# Mutating a Nanobody Against a CARDB Domain-Containing Protein

The target, a bacterial CARDB domain-containing protein: MTTGRLGAVDLSATTNTLVYTVPASTIATVSINVANRNATPIAIRLAHLNGAIGTLGNEDYIEYDFVIPGNETLERTGIVMAATHTIVAYSDTANVSVQVYGWEELT

The starting nanobody, numbered sequentially: QVQLVESGGGLVQSGDSLRLSCTASGRISSFYVVGWYRQAPGKRRELVADIYNDGSTNYADSVKGRFTISRDNTKDTVYLQMNSLKPEDTAVYYCNADGYTELDAYWGKGTQVTVSS

Every structure and binding effect described here is computed, not measured.

## 1. Thr101Trp

Problem: Is Thr101Trp likely to make the binder stickier?

Solution: No, likely less sticky. In the binder's CDR3 loop, Thr101 rests against target Thr15. The mutant has no reliable modelled pose, perhaps because tryptophan is too bulky here. The starting design remains the incumbent, the best so far.

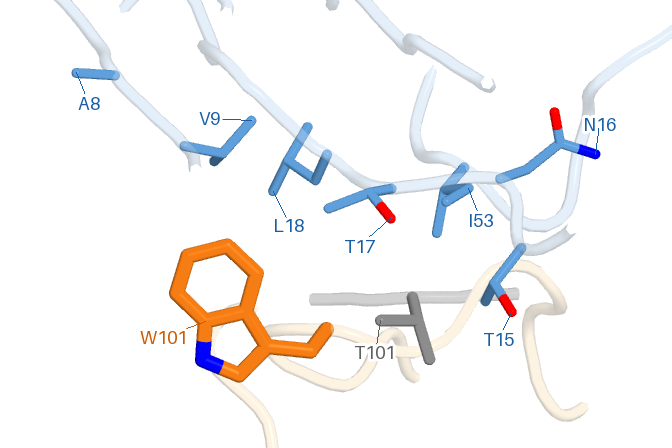
Thr101Trp overlaid on the earlier pose near target Thr15 and Thr17, with the old side chain gray, the new orange and target residues blue. These views use one predicted model apiece and draw its polar contacts as dashes; the text counts only contacts that most of the models share.

## 2. Tyr100Asp

Problem: How does Tyr100Asp fare against the incumbent?

Solution: It is predicted to fare worse. CDR3's Tyr100 packs against target Leu18, and their backbones share a hydrogen bond. The mutant cannot be placed confidently; a short, charged aspartate probably suits leucine poorly.

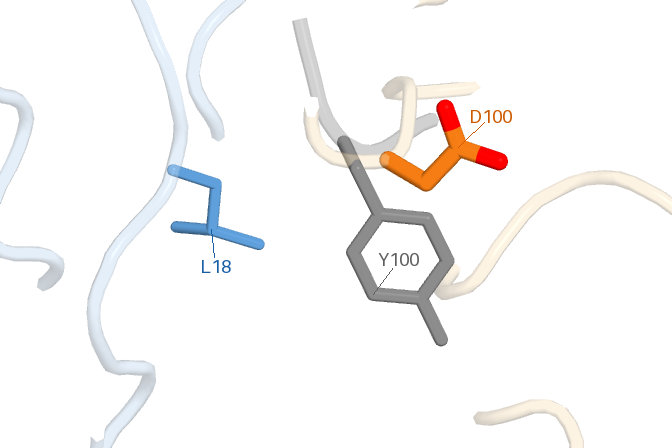
Tyr100Asp overlaid on the earlier pose beside target Leu18.

## 3. Asp98Asn

Problem: After Asp98Asn, does the binder attach better?

Solution: Yes, it is predicted to attach better, and becomes the incumbent. This CDR3 position still touches target Ala52 and Ile53 and hydrogen-bonds to the Gly54 backbone, where binder framework residue Trp107 now bonds too. A neutral amide may suit this uncharged loop better than a carboxylate.

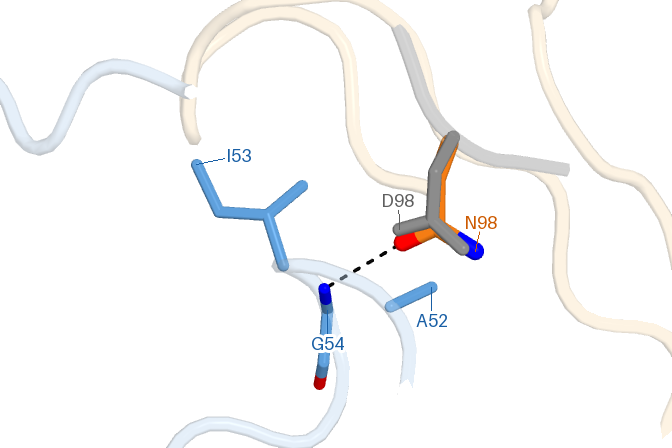
Asp98Asn beside target Ala52, Ile53 and Gly54.

## 4. Tyr100Asp/Glu102Gln

Problem: Is the binder improved by Tyr100Asp/Glu102Gln?

Solution: It appears not; predicted binding worsens sharply. Tyr100 normally meets target Leu18, while CDR3's Glu102 touches target Thr15 and hydrogen-bonds to Asn16. No dependable pose emerges. Tyr100Asp already hurts alone, so glutamine's share is unclear.

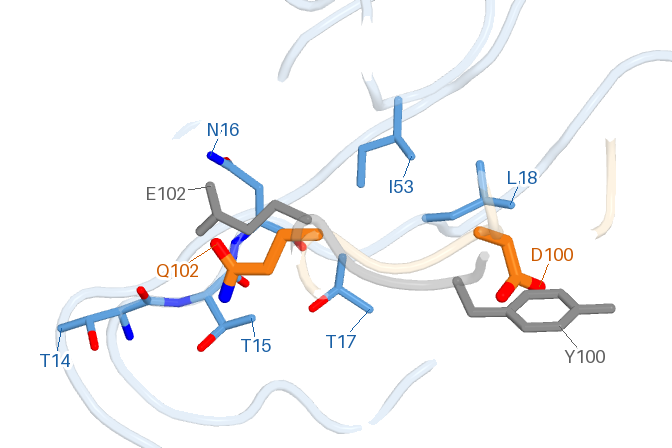
Tyr100Asp/Glu102Gln overlaid on the earlier pose near target Asn16 and Leu18.

## 5. Leu103Lys

Problem: Does Leu103Lys give the target a stronger partner?

Solution: No, the prediction is an equivalent one, and leucine stays. Both side chains lie against target Thr15 from CDR3, suggesting that lysine's hydrocarbon stem can stand in for leucine.

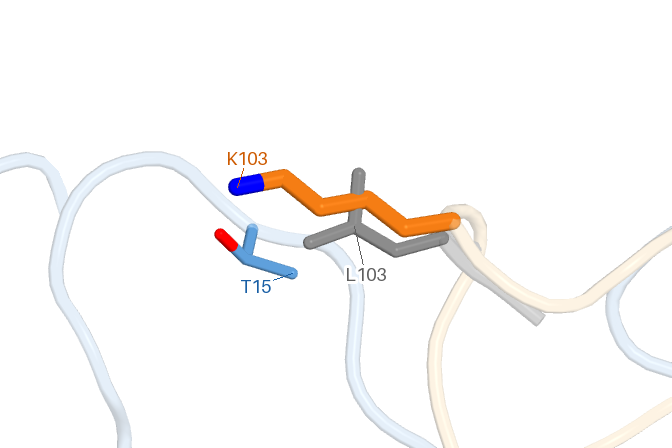
Leu103Lys beside target Thr15.

## 6. Tyr32Trp

Problem: Would Tyr32Trp make binding worse or better?

Solution: Far worse, by prediction. CDR1's Tyr32 sits against target Leu18 and Thr21. The mutant finds no convincing pose, possibly because the larger ring fits poorly.

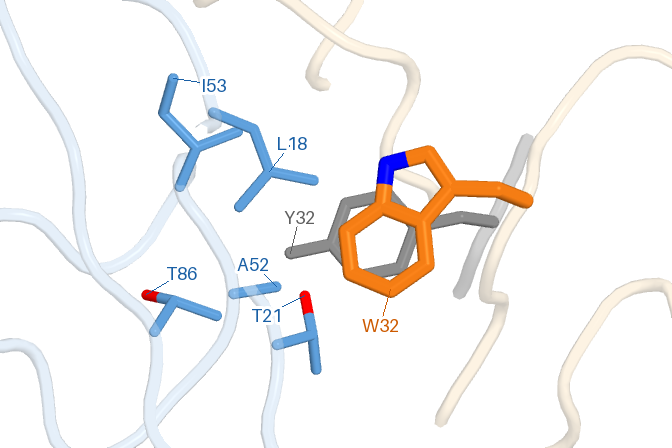
Tyr32Trp near target Leu18 and Thr21.

## 7. Thr101Val/Glu102Asn

Problem: Is Thr101Val/Glu102Asn likely to make the binder stickier?

Solution: No, likely much less sticky. The incumbent's Thr101 touches target Thr15 and Thr17, and its Glu102 bonds to target Asn16. Losing a hydroxyl, or shortening and neutralizing the glutamate, could disturb this polar patch, but the mutant's pose is uncertain.

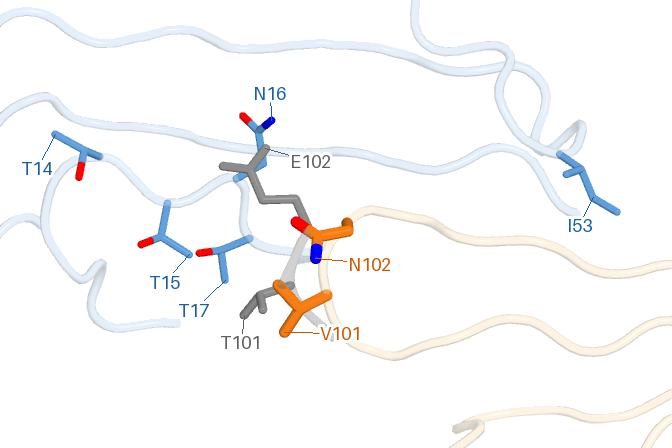
Thr101Val/Glu102Asn near target Thr15, Asn16 and Thr17.

## 8. Tyr100Ile/Glu102Pro

Problem: How does Tyr100Ile/Glu102Pro compare with the incumbent?

Solution: It is predicted to fare far worse, with no trustworthy pose. The original residues pair backbone to backbone with target Leu18 and Asn16. Proline lacks an amide hydrogen and might break that pairing, though losing the aromatic ring may also matter.

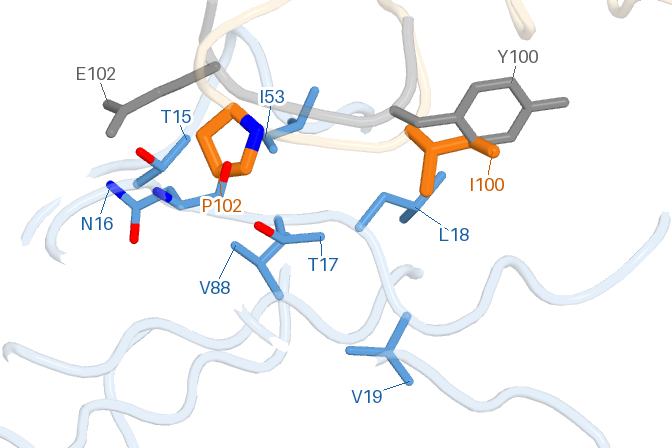
Tyr100Ile/Glu102Pro overlaid on the earlier pose near target Asn16 and Leu18.

## 9. Tyr52Asp/Ala105Arg

Problem: After Tyr52Asp/Ala105Arg, does the binder attach better?

Solution: No, it is expected to attach much less well. CDR2's Tyr52 leans on target Thr84, and CDR3's Ala105 grazes target Ile53 and Gly54. The mutant cannot be positioned reliably; either new charge could be unwelcome against these uncharged residues.

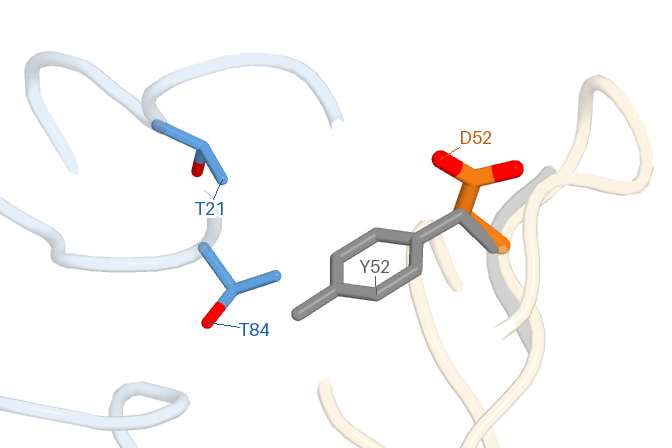
Tyr52Asp overlaid on the earlier pose near target Thr21 and Thr84.

## 10. Tyr52Trp

Problem: Is the binder improved by Tyr52Trp?

Solution: It appears not; modelled binding worsens. The ring leaves target Thr84 for Thr21 and Pro23, suggesting that tryptophan is too large to sit where tyrosine does.

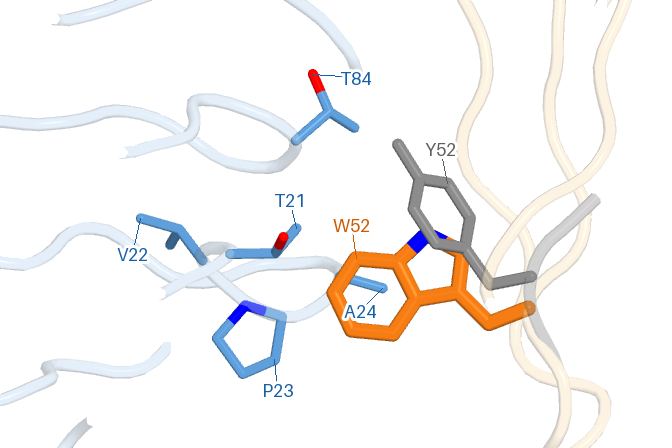
Tyr52Trp near target Thr21, Pro23 and Thr84.

## 11. Tyr52Phe/Glu102Asp

Problem: Does Tyr52Phe/Glu102Asp give the target a stronger partner?

Solution: Yes, a stronger one by prediction, and both mutations carry forward. Phe52, lacking the hydroxyl, keeps target Thr84 and adds Thr21. The shorter Asp102 trades target Thr15 for Ile53 and retains some of the hydrogen bonding to Asn16. Neither mutation can be credited from this mutant alone.

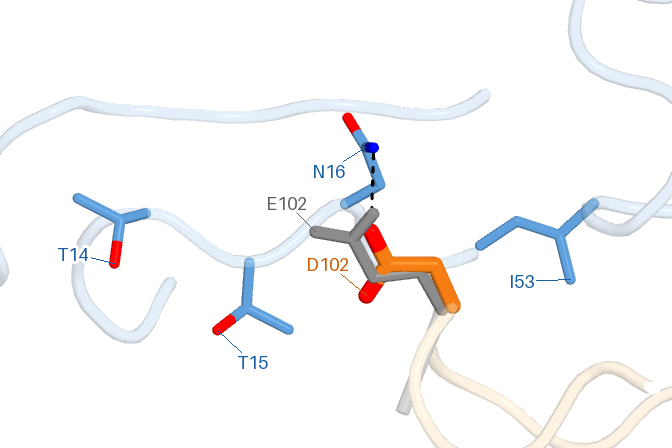
Glu102Asp near target Thr15, Asn16 and Ile53.

## 12. Val34Met/Asn98Gln

Problem: Would Val34Met/Asn98Gln make binding worse or better?

Solution: Far worse, as computed, with no settled pose. CDR1's Val34 has no consistent target contact, whereas Asn98 bonds to target Gly54. Glutamine may overreach that backbone, or methionine may disturb the binder's own packing.

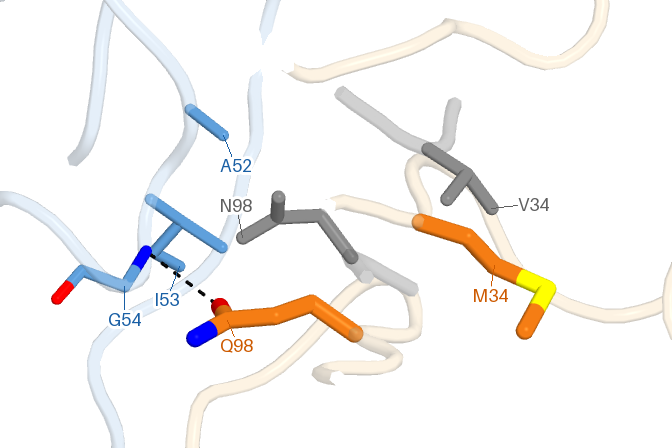
Val34Met/Asn98Gln with target Ala52, Ile53 and Gly54.

## 13. Tyr32Gln/Asn98Asp

Problem: Is Tyr32Gln/Asn98Asp likely to make the binder stickier?

Solution: No, likely far less sticky, and its placement is unclear. It removes the ring facing target Leu18 and Thr21 and restores the less favored aspartate beside target Gly54. Both changes plausibly contribute.

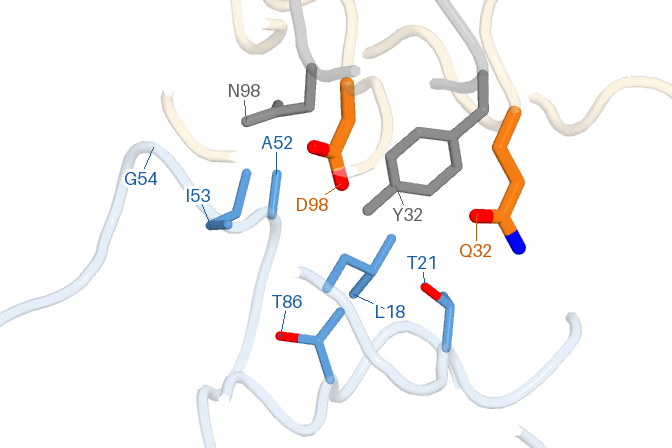
Tyr32Gln/Asn98Asp near target Leu18, Thr21 and Gly54.

## 14. Ala105Val

Problem: How does Ala105Val fare against the incumbent?

Solution: It is predicted to fare far better, and takes over. Alanine only brushes target Ile53 and Gly54; valine packs against Gly54, and binder Tyr32 gains a hydrogen bond to the target's Ile53 backbone. The added methyl groups probably fill space beside glycine, which has no side chain.

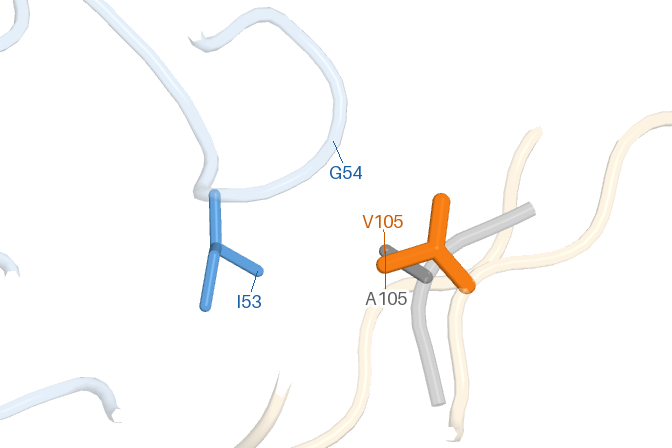
Ala105Val beside target Ile53 and Gly54.

## 15. Tyr32Trp/Phe52Tyr

Problem: After Tyr32Trp/Phe52Tyr, does the binder attach better?

Solution: No, it is modelled as attaching less well. Trp32 keeps target Leu18 and adds Thr21, but loses Ala52 and the Ile53 hydrogen bond. Binder position 52 touches target Thr84 either way. Tryptophan is suspect, having hurt alone, although the restored tyrosine may contribute.

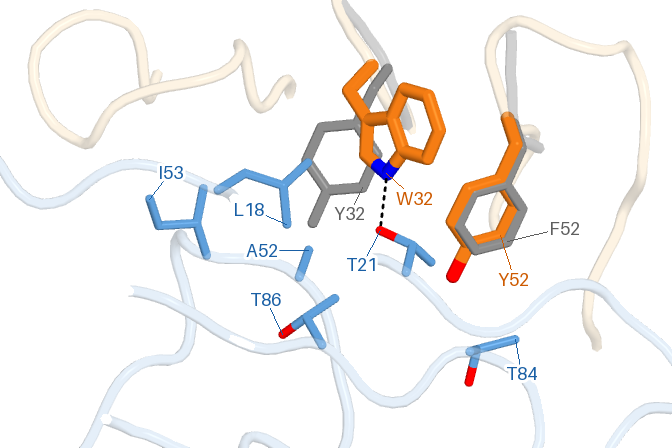
Tyr32Trp/Phe52Tyr near target Leu18, Ile53 and Thr84.

## 16. Asn98Val/Thr101Ser

Problem: Is the binder improved by Asn98Val/Thr101Ser?

Solution: It appears not; predicted binding worsens greatly, leaving no credible pose. Valine's side chain cannot hydrogen-bond to target Gly54, and serine offers target Thr15 and Thr17 less surface than threonine. Either loss could be responsible.

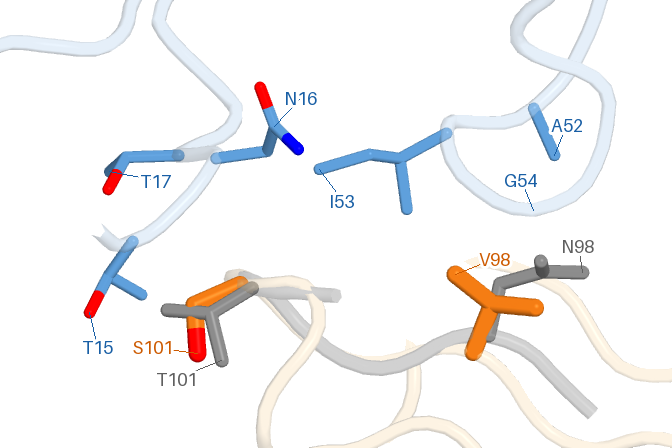
Asn98Val/Thr101Ser near target Thr15, Thr17 and Gly54.

## 17. Val33Ala/Ser56Ala

Problem: Does Val33Ala/Ser56Ala give the target a stronger partner?

Solution: Yes, it is computed to be stronger, and becomes the incumbent. CDR1's position 33 still only skims target Ala52. In CDR2, Ala56 settles against target Ala24, which serine hardly reaches. Binder Asp54 gains a hydrogen bond to that alanine's backbone, while binder Tyr32 and Phe52 add packing against target Ile53 and Thr21, respectively. Smaller side chains may allow closer seating, but their effects cannot be separated.

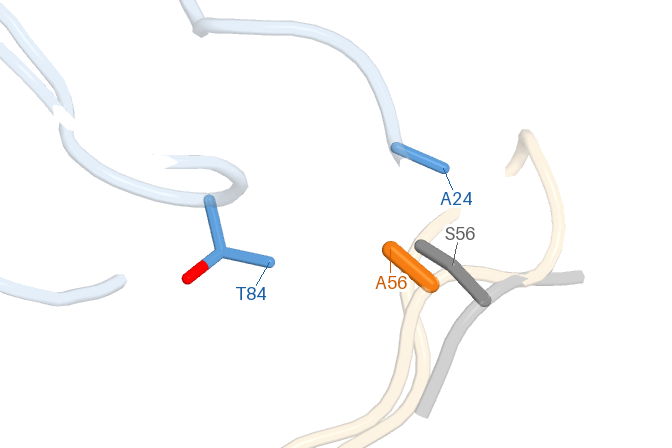
Ser56Ala near target Ala24 and Thr84, with the old binder overlaid on the new pose.

## 18. Tyr100Phe/Asp102Ser

Problem: Would Tyr100Phe/Asp102Ser make binding worse or better?

Solution: Worse, by prediction. Phe100 preserves the contacts with target Leu18. Ser102 keeps the bonds to target Asn16's backbone but loses the packing and the bond to its side chain. That points toward serine without clearing phenylalanine.

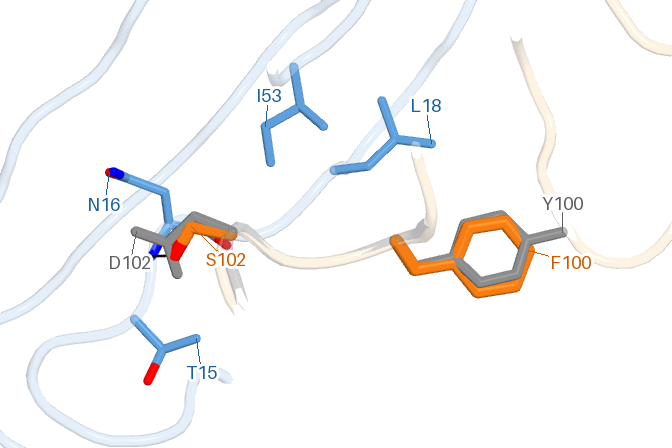
Tyr100Phe/Asp102Ser near target Asn16 and Leu18.

## 19. Asp102Glu

Problem: Is Asp102Glu likely to make the binder stickier?

Solution: No, likely about unchanged, so aspartate stays. Both acids hydrogen-bond to target Asn16, and glutamate also touches Thr15. The tie suggests that Tyr52Phe drives the gain in mutant 11, although the surrounding binder now differs.

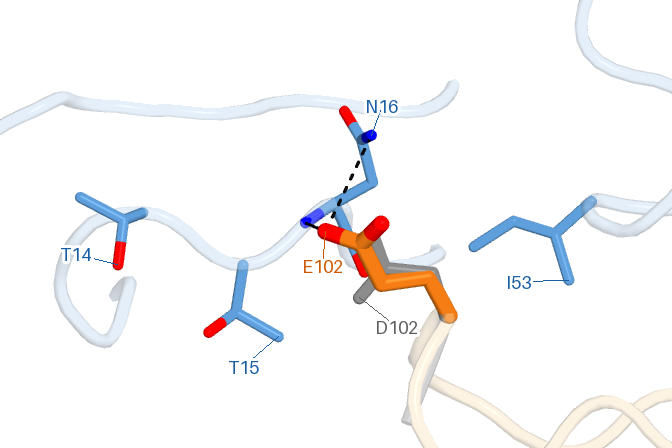
Asp102Glu near target Thr15 and Asn16.

## What the target wants

The best design carries Val33Ala/Tyr52Phe/Ser56Ala/Asp98Asn/Glu102Asp/Ala105Val. Its interface is confidently modelled, and it is predicted to bind far better than the start.

Its sequence: QVQLVESGGGLVQSGDSLRLSCTASGRISSFYAVGWYRQAPGKRRELVADIFNDGATNYADSVKGRFTISRDNTKDTVYLQMNSLKPEDTAVYYCNANGYTDLDVYWGKGTQVTVSS

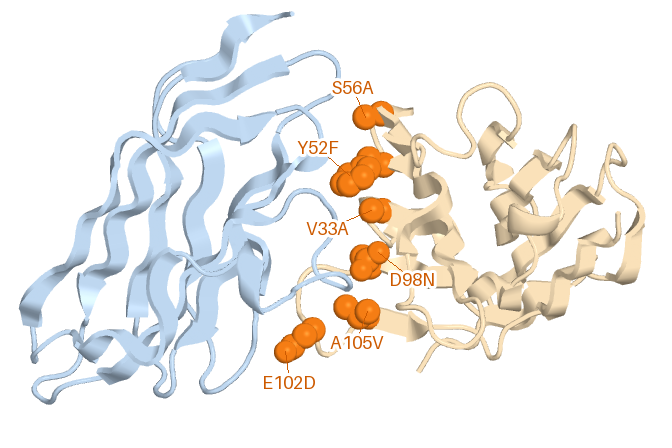
The final complex, with the target pale blue, the binder pale orange and side chains that differ from the start as orange spheres.

The predictions favor a CDR3 that pairs backbones with target Asn16 and Leu18, using Tyr100, Thr101 and either acid at 102, while position 103 accepts leucine or lysine. Against the target's Ala52–Gly54 loop, they favor neutral Asn98, nonpolar Val105 and a Tyr32 that both packs and hydrogen-bonds. In CDR2, they favor Phe52 against target Thr21 and Thr84, and small Ala56, tested only alongside binder Ala33, against target Ala24.

They disfavor tryptophan at binder positions 32, 52 and 101, and aspartate at 98 or 100. Paired mutations also caution, less conclusively, against replacing Asn98, removing the acid at 102, or putting charges at 52 and 105.